Target, a DUF3225 domain-containing protein from a Verrucomicrobiota bacterium (possibly one domain of it): MHRKLKTVFLALVWLTAASAWPAVASSADPVWAFDSVSPDGPDERSSARQVYLLIMRQVAAWNSQDIEGFMAAYWRSPKLVYLDDGEQIFGWDQLYANYLNGFSDRSLMGYLEAQRVKVQMLEPDMAYVLLWWDMLMGRPRSKVVGTSTLVVRRLGDDWKIVASHTTSLQP
Binder, a 66-residue minibinder, as it starts: GYSPSQLGYAPLQFKALMRGNEDKLKELYAEVENDDELSDEEKENLLENIELYIASVRRGKRKAAA

In silico complex, binder last:
């Protein structure tokens, strides 16, 4: 009990402390709050849509138990930045190995749903993405709720996630 | 709905599974066993899931070593 409560409480305390800060009183920035795939101008609209579709393809790959398809969304490089609740996984190969080892029984991958996606184009070849997701896993199924922040870059003809930070929240 | 205790275990189990962390899964198993706020049915369900997760991680490690 104490350990679970402390873990959840520490995450909530951080969120609560941040919400009390005057400079963060509003997250109603119109640029990214309401336009997950509706950026300014035709070229930005097309790029933001491609980034959105990359995320949706990744979700579909997870739900098809396709770890390789899921991993294809990430920049295949030792320089890939991946943080999970503040802990870093170092590069593409380690992230892939973690998923292969953990989900050797792929039926355990559960069902992932993107609840909300916000895409903000920072440069013609770079996007910042906020993703709210949930996942149903286990038997009986439990819900895991989380958020991710992503930096997505166009590398050649493809968009790839080059940095990701994911946190899990209580519902 | 879900009890607060059940909700607290789900993210921890997912994180341990995603990282392939067998030692953390074993730690969670012991925590569930000793969690006086869980009913017997809740414990049974959580422990069964953790056993499935441990088996998956062990199989993954054997495949990687082969």
């Amino acid at each position: 009990m104490h350990r679970k409560l402390k873990t959840v409480f520490l995450a909530l305390v951080w969120l609560t402390a941040a919400s009390a800060w005057p400079a963060v009183a509003s997250s109603a920035d119109p640029v990214w709050a309401f336009d997950s795939v509706s950026p300014d101008g035709p070229d930005e609209r097309s790029s933001a849509r491609q980034v959105y579709l990359l995320i949706m393809r990744q979700v579909a790959a997870w739900n098809s138990q396709d770890i390789e398809g899921f991993m294809a969304a990430y920049w295949r490089s030792p320089k890939l930045v991946y943080l999970d609740d503040g802990e870093q996984i170092f590069g593409w190969d380690q992230l892939y190995a973690n998923y292969l080892n953990g989900f050797s029984d792929r039926s355990l991958m559960g069902y992932l749903e993107a609840q909300r996606v916000k895409v903000q184009m920072l440069e013609p070849d770079m996007a910042y993405v906020l993703l709210w997701w949930d996942m149903l896993m286990g038997r009986p199924r439990s819900k895991v709720v989380g958020t991710s922040t992503l930096v997505v870059r166009r590398l050649g003809d493809d968009w790839k996630i080059v940095a990701s930070h994911t946190t899990s929240l209580q519902p | 709905g879900y009890s607060p205790s059940q909700l607290g275990y789900a993210p921890l189990q997912f994180k341990a599974l995603m990282r392939g962390n067998e030692d953390k899964l074993k730690e969670l198993y012991a925590e569930v066993e000793n969690d006086d706020e869980l009913s017997d049915e809740e414990k049974e369900n959580l422990l069964e899931n953790i056993e499935l997760y441990i088996a998956s991680v062990r199989r993954g490690k054997r495949k990687a070593a082969a």

The target site mixes greasy and charged ground. Met135, Met137 and Val144 form a hydrophobic patch, with Phe103 and Leu108 nearby. Asp84, Asp85 and Glu87 supply negative charge, and a loop around Arg139 and Pro140 adds a positive charge and a rigid edge.

The binder meets this site with helices 1 and 3. On helix 1, Phe14 covers the hydrophobic patch, Leu17 rests on Gly102 and Phe103, and Lys15 and Arg19 form salt bridges with the acidic residues. On helix 3, Ser56 hydrogen-bonds around Ser104, and the backbone of Gly60 bonds to Ser104 too. Both the structures and the binding effects are computed by a model, not measured.

The first design is Y9W + M18V, both on helix 1. The binder's Tyr9 has no lasting contact with the target, while Met18 lies against target Asp84 and Tyr99. What Y9W + M18V produces, where the target is concerned, is weaker predicted binding, so the starting design remains the best design so far. The model cannot place this variant reliably, so there are no new contacts to read. Valine is shorter than methionine and may cover less of Tyr99, but the two changes are not separated.

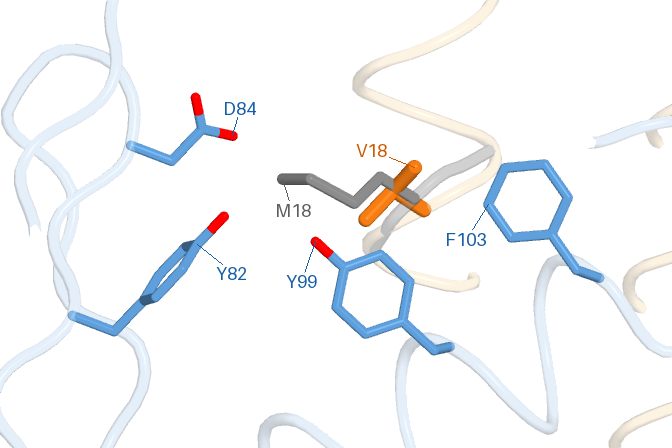
M18V on the binder, laid onto the earlier design's pose, with the old side chain in gray, the new one in orange and target residues Tyr82, Asp84, Tyr99 and Phe103 in blue. Each close-up shows one of several predicted models, with close polar atoms joined by dashes; only those that persist from model to model count as bonds in the text.

Next comes G8R + M18Q + L52W. Gly8, on helix 1, only grazes target Gln170; Met18 is as before; Leu52, on helix 3, rests on target Arg139. G8R + M18Q + L52W leaves the binder a much stronger one, by prediction, and becomes the best design so far. Gln18 now lies against Tyr99 and Phe103. Trp52 covers Leu108 and Arg139 and hydrogen-bonds to Asp105, while Arg8 merely brushes Pro171. A large aromatic side chain that can also hydrogen-bond plausibly suits this spot, though the three changes arrive together.

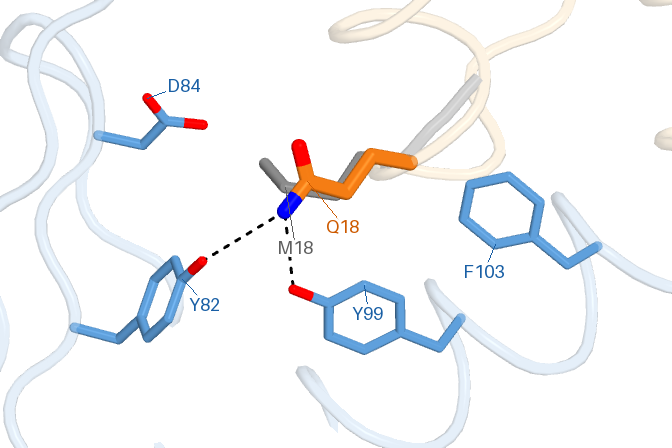
M18Q on the binder, near target residues Tyr82, Asp84, Tyr99 and Phe103.

The next design is R8D + N49F + W52K. Arg8 does little, but Asn49, on helix 3, hydrogen-bonds to target Arg139 and touches Pro140, and Trp52 holds the contacts just described. The R8D + N49F + W52K variant is predicted to bind far less strongly, and it is set aside. Its modelled placement is too uncertain to interpret. One likely problem is Lys52, which brings positive charge towards the positive Arg139.

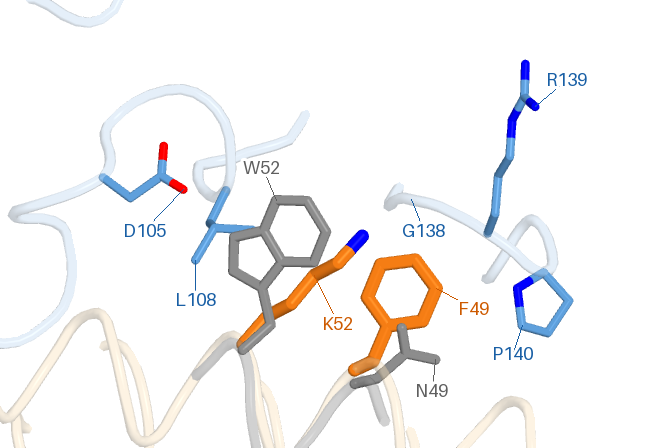
N49F and W52K on the binder, near target residues Asp105, Leu108, Gly138, Arg139 and Pro140.

Now A10I + Y53A + K63R. Ala10, on helix 1, touches target Met137. Tyr53, on helix 3, lies against Leu108 and Arg139, and its side chain bonds to the backbone of Arg139. Lys63, further along that helix, has no steady partner. Note re A10I + Y53A + K63R: predicted to improve affinity for the target, so this is the new best design so far. Ile10 rests on Pro140, Ala53 only skims Leu108, and Arg63 skims Ser104. Isoleucine offers more greasy surface than alanine, which may help; the contacts do not explain why losing those of Tyr53 is tolerated.

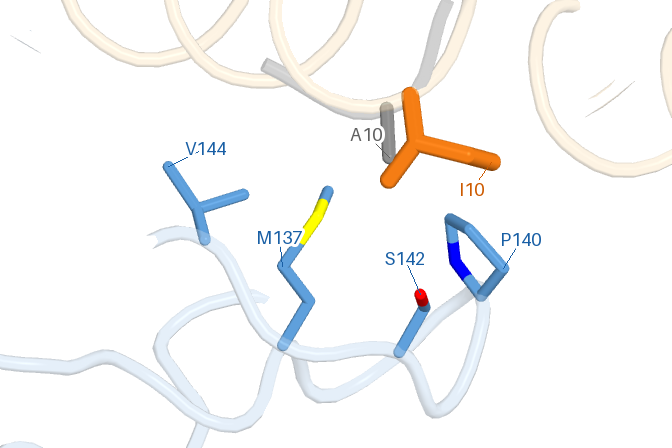
A10I on the binder, near target residues Met137, Pro140, Ser142 and Val144.

R8W + I10E + G60D follows. Arg8 has no steady contact, Ile10 sits on target Pro140, and Gly60, on helix 3, makes its backbone hydrogen bond to Ser104. Against the target, R8W + I10E + G60D makes for a much worse binder, by prediction, and is not kept. The model gives no dependable placement. Glu10 puts a charge where a greasy side chain had been, a likely but unisolated cost.

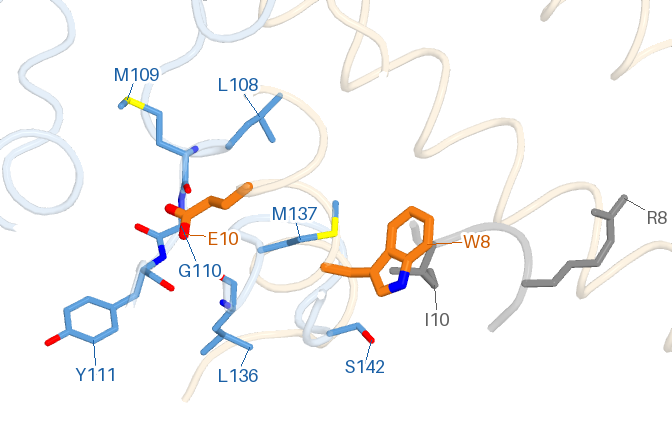
R8W and I10E on the binder, laid onto the earlier design's pose, near target residues Leu108, Met109, Gly110, Tyr111, Leu136, Met137 and Ser142.

Next, L17A + N49Y + G60S. Leu17, on helix 1, lies against target Gly102, Phe103 and Leu108; Asn49 bonds to Arg139 and Gly60 to Ser104, as before. What L17A + N49Y + G60S produces, where the target is concerned, is much weaker predicted binding, and the best design so far stands. Again no trustworthy interface emerges. Alanine is probably too small to replace leucine's contacts, though the other two changes may matter as much.

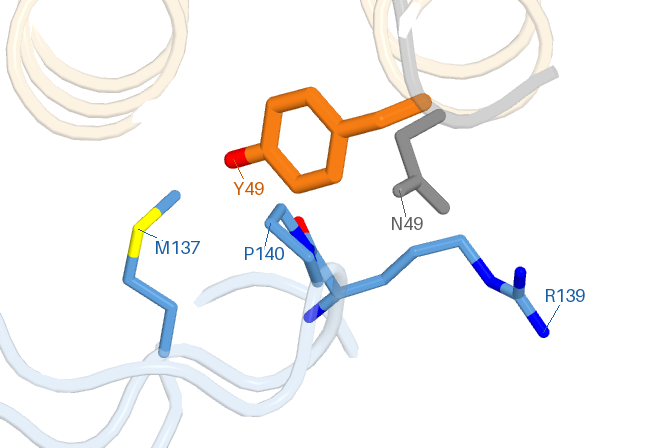
N49Y on the binder, laid onto the earlier design's pose, near target residues Met137, Arg139 and Pro140.

The following design is R8G + I10M + Q18M, all on helix 1. Arg8 is idle, Ile10 rests on target Pro140, and Gln18 hydrogen-bonds to Tyr82 and Tyr99. R8G + I10M + Q18M leaves the binder a much weaker one, by prediction, so it is dropped. Met10 shifts to Ser142 and Lys143, Met18 lies on Asp84 and Tyr99, and Gly8 just reaches Gln170. Methionine cannot replace glutamine's hydrogen bonds to the tyrosines, a plausible part of the loss.

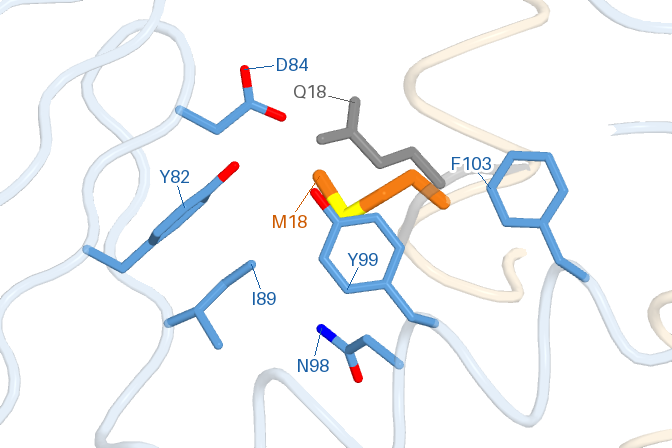
Q18M on the binder, near target residues Tyr82, Asp84, Ile89, Asn98, Tyr99 and Phe103.

Consider R8E + R19Y + K61R. Arg19, on helix 1, forms salt bridges with target Asp84 and Glu87; Arg8 is idle, and Lys61, on helix 3, skims Asn101. The R8E + R19Y + K61R variant is predicted to bind less strongly, so the best design so far keeps its place. Tyr19 still hydrogen-bonds to Asp84 and leans on Asn98, Glu8 grazes Gln170, and Arg61 behaves like Lys61. Tyrosine is neutral, so both salt bridges go, which likely hurts.

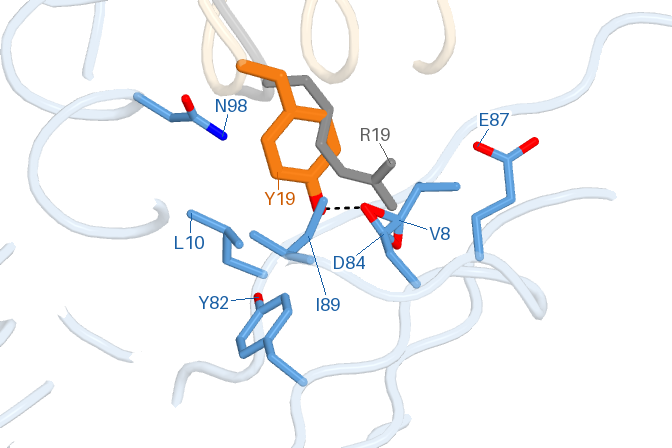
R19Y on the binder, near target residues Val8, Leu10, Tyr82, Asp84, Glu87, Ile89 and Asn98.

F14I + K15Q changes two neighbours on helix 1. Phe14 covers target Met135, Met137 and Val144, while Lys15 forms salt bridges with Asp84 and Asp85 and hydrogen-bonds to Ser168. Note re F14I + K15Q: predicted to weaken affinity for the target, and by a wide margin, so nothing carries forward. The variant's position is unresolved. Glutamine has no charge with which to hold the two aspartates, but the loss of the aromatic ring could count equally.

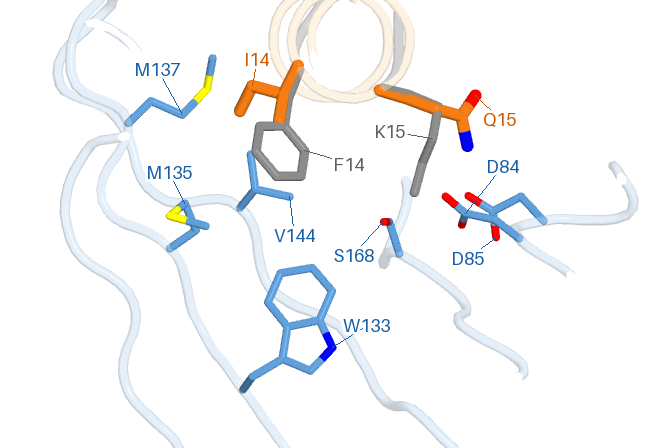
F14I and K15Q on the binder, laid onto the earlier design's pose, near target residues Asp84, Asp85, Trp133, Met135, Met137, Val144 and Ser168.

Now Q18V + R19N + G60L. These replace the glutamine bonded to target Tyr82 and Tyr99, the arginine bridging Asp84 and Glu87, and the glycine whose backbone bonds to Ser104. Against the target, Q18V + R19N + G60L makes for a much worse binder, by prediction, and is discarded. No reliable contacts can be read. Asparagine is short and neutral, so losing the salt bridges is one probable cause among three changes.

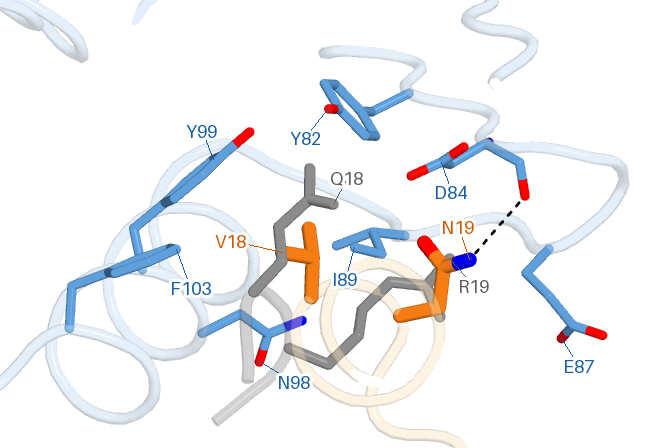
Q18V and R19N on the binder, near target residues Tyr82, Asp84, Glu87, Ile89, Asn98, Tyr99 and Phe103.

R19Q + W52H + G60T returns to Arg19 and Gly60, with contacts as above, and to Trp52, which in this background rests on target Arg139 alone. What R19Q + W52H + G60T produces, where the target is concerned, is much weaker predicted binding; the earlier design is retained. The model is unsure how this variant sits. Gln19 is polar but uncharged, so it cannot form the salt bridges, a likely contributor.

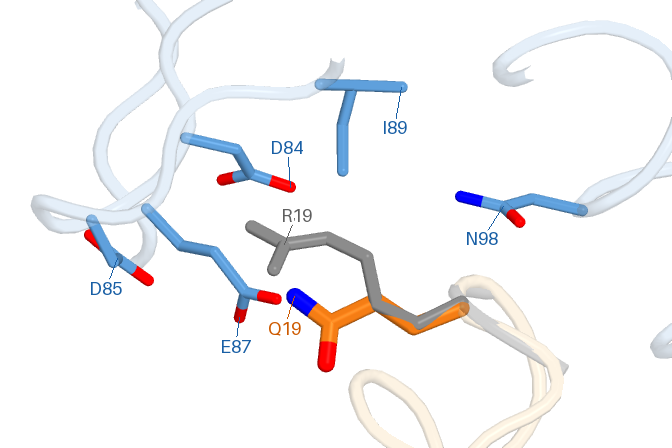
R19Q on the binder, laid onto the earlier design's pose, near target residues Asp84, Asp85, Glu87, Ile89 and Asn98.

Q18M + W52K again replaces Gln18, bonded to target Tyr82 and Tyr99, along with Trp52, which rests on Arg139. Q18M + W52K leaves the binder a weaker one, by prediction, and is not adopted. Met18 lies on Tyr99 and Phe103, while Lys52 does no more than skim Leu108. Lysine offers no aromatic surface and shares Arg139's positive charge, which may explain part of the drop.

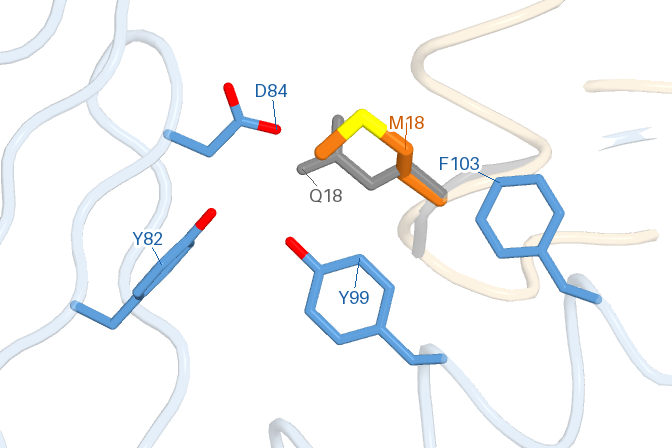
Q18M on the binder, near target residues Tyr82, Asp84, Tyr99 and Phe103.

Y2D + E48P + G60N spans both ends of the binder. Tyr2, in the leading loop, touches target Pro140 and Ser142; Glu48, on helix 3, skims Arg139; Gly60 bonds to Ser104. The Y2D + E48P + G60N variant is predicted to bind far less strongly, and the best design so far is unchanged. Asp2 and Pro48 find no steady partner. Asn60 hydrogen-bonds to Asn101 and touches Ser104, but the backbone bond to Ser104 is gone. Losing that bond may matter, though the changes are not separated.

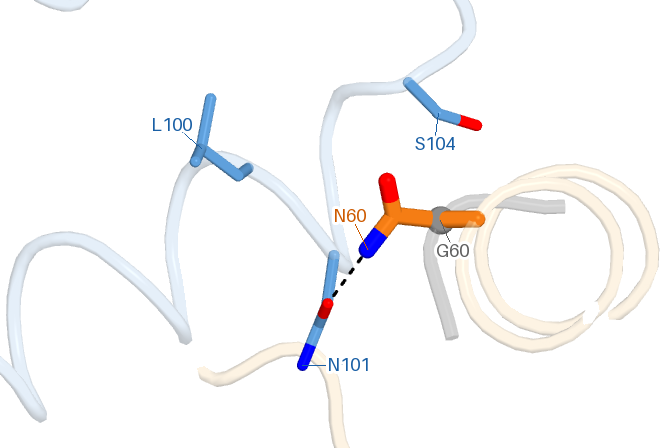
G60N on the binder, near target residues Leu100, Asn101 and Ser104.

Next is Q13T + L17E + E48R. Gln13, on helix 1, skims target Arg139 and Pro140, Leu17 covers Gly102, Phe103 and Leu108, and Glu48 skims Arg139. Note re Q13T + L17E + E48R: predicted to weaken affinity for the target severely, so it goes no further. The pose is too doubtful to show new contacts. Glu17 sets a charge against greasy Phe103 and Leu108, a likely penalty.

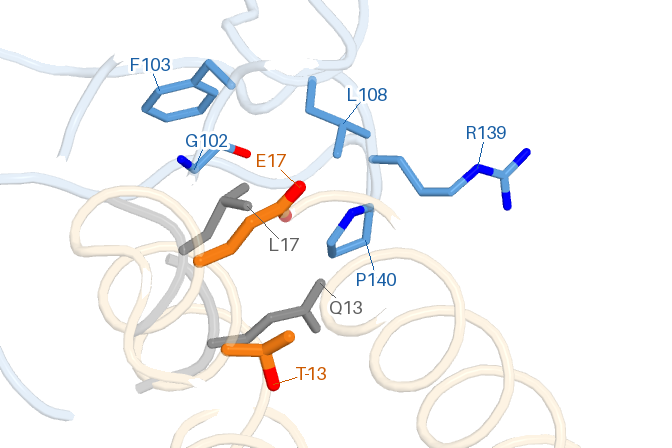
Q13T and L17E on the binder, laid onto the earlier design's pose, near target residues Gly102, Phe103, Leu108, Arg139 and Pro140.

P11L + F14W reworks helix 1. Pro11 touches target Pro171, and Phe14 covers Met135, Met137 and Val144. Against the target, P11L + F14W makes for a better binder, by prediction, and becomes the best design so far. Leu11 takes over at Val144, while Trp14 reaches Trp62 and Phe103 as well as both methionines. Gln18 loses its bonds to the tyrosines. Tryptophan's larger aromatic surface probably helps, but Leu11 may share the credit.

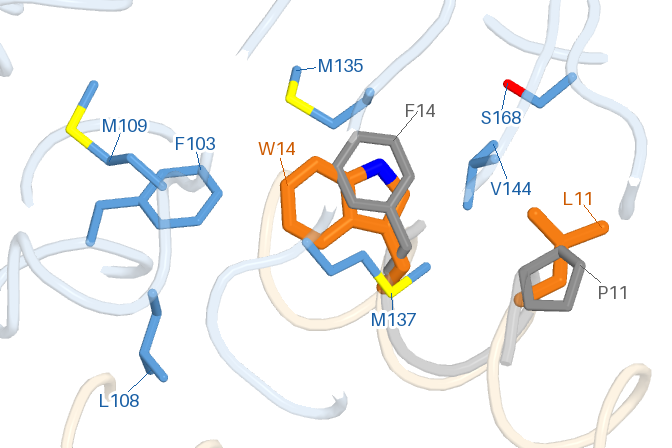
P11L and F14W on the binder, near target residues Phe103, Leu108, Met109, Met135, Met137, Val144 and Ser168.

Then comes Y2V + Q18L + R19K. Tyr2 now only skims the target's Pro140 to Ser142 stretch, Gln18 rests on Phe103, and Arg19 bridges Asp84 and Glu87. What Y2V + Q18L + R19K produces, where the target is concerned, is much weaker predicted binding, so it is rejected. Val2 skims Ser142, Leu18 covers Tyr99 and Phe103, and Lys19 keeps only the bridge to Glu87. Losing the tie to Asp84 may be costly even with the positive charge retained.

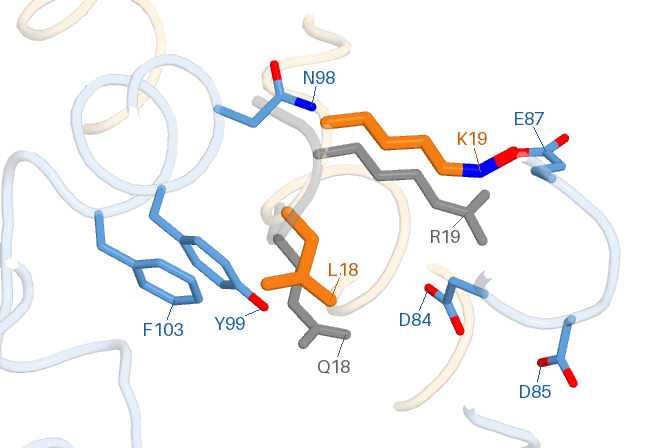
Q18L and R19K on the binder, near target residues Asp84, Asp85, Glu87, Asn98, Tyr99 and Phe103.

The overall best is therefore the P11L + F14W design, which also carries G8R, A10I, M18Q, L52W, Y53A and K63R. It is predicted to bind far more strongly than the starting design.

Best binder sequence: GYSPSQLRYILLQWKALQRGNEDKLKELYAEVENDDELSDEEKENLLENIEWAIASVRRGKRRAAA

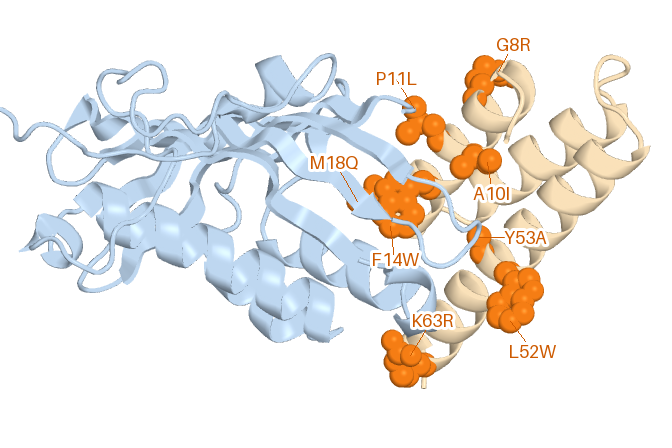
The whole complex, with the target in pale blue, the binder in pale orange and the side chains that differ from the start as orange spheres.

What does this target want from a binder? The predictions favor a greasy face on helix 1: Trp14 over Met135 and Met137, Leu11 at Val144, Ile10 by Pro140, and Leu17 against Phe103 and Leu108. Designs with alanine or glutamate at 17, or glutamate at 10, are predicted to fall far behind, though always alongside other changes.

Beside that face, positive charge suits the acidic residues: Lys15 for Asp84 and Asp85, Arg19 for Asp84 and Glu87. Tyrosine, asparagine, glutamine and even lysine at 19 all appear in designs predicted to be weaker, never alone. Gln18 is favored over methionine, valine and leucine in the combinations tried, but its bonds to the tyrosines are absent from the best design, so the reason stays open.

On helix 3, the predictions favor keeping Trp52 on Arg139 rather than lysine or histidine, and Asn49 rather than a bulky aromatic. They favor keeping Gly60 as well: every design that replaces it is predicted to drop sharply, although other changes are always present. Ser56, never varied, bonds to Gly102, Ser104 and Asp105 and is sensibly left alone. Above all, the predictions favor avoiding charge on the greasy face and not neutralizing the side chains that meet the acids.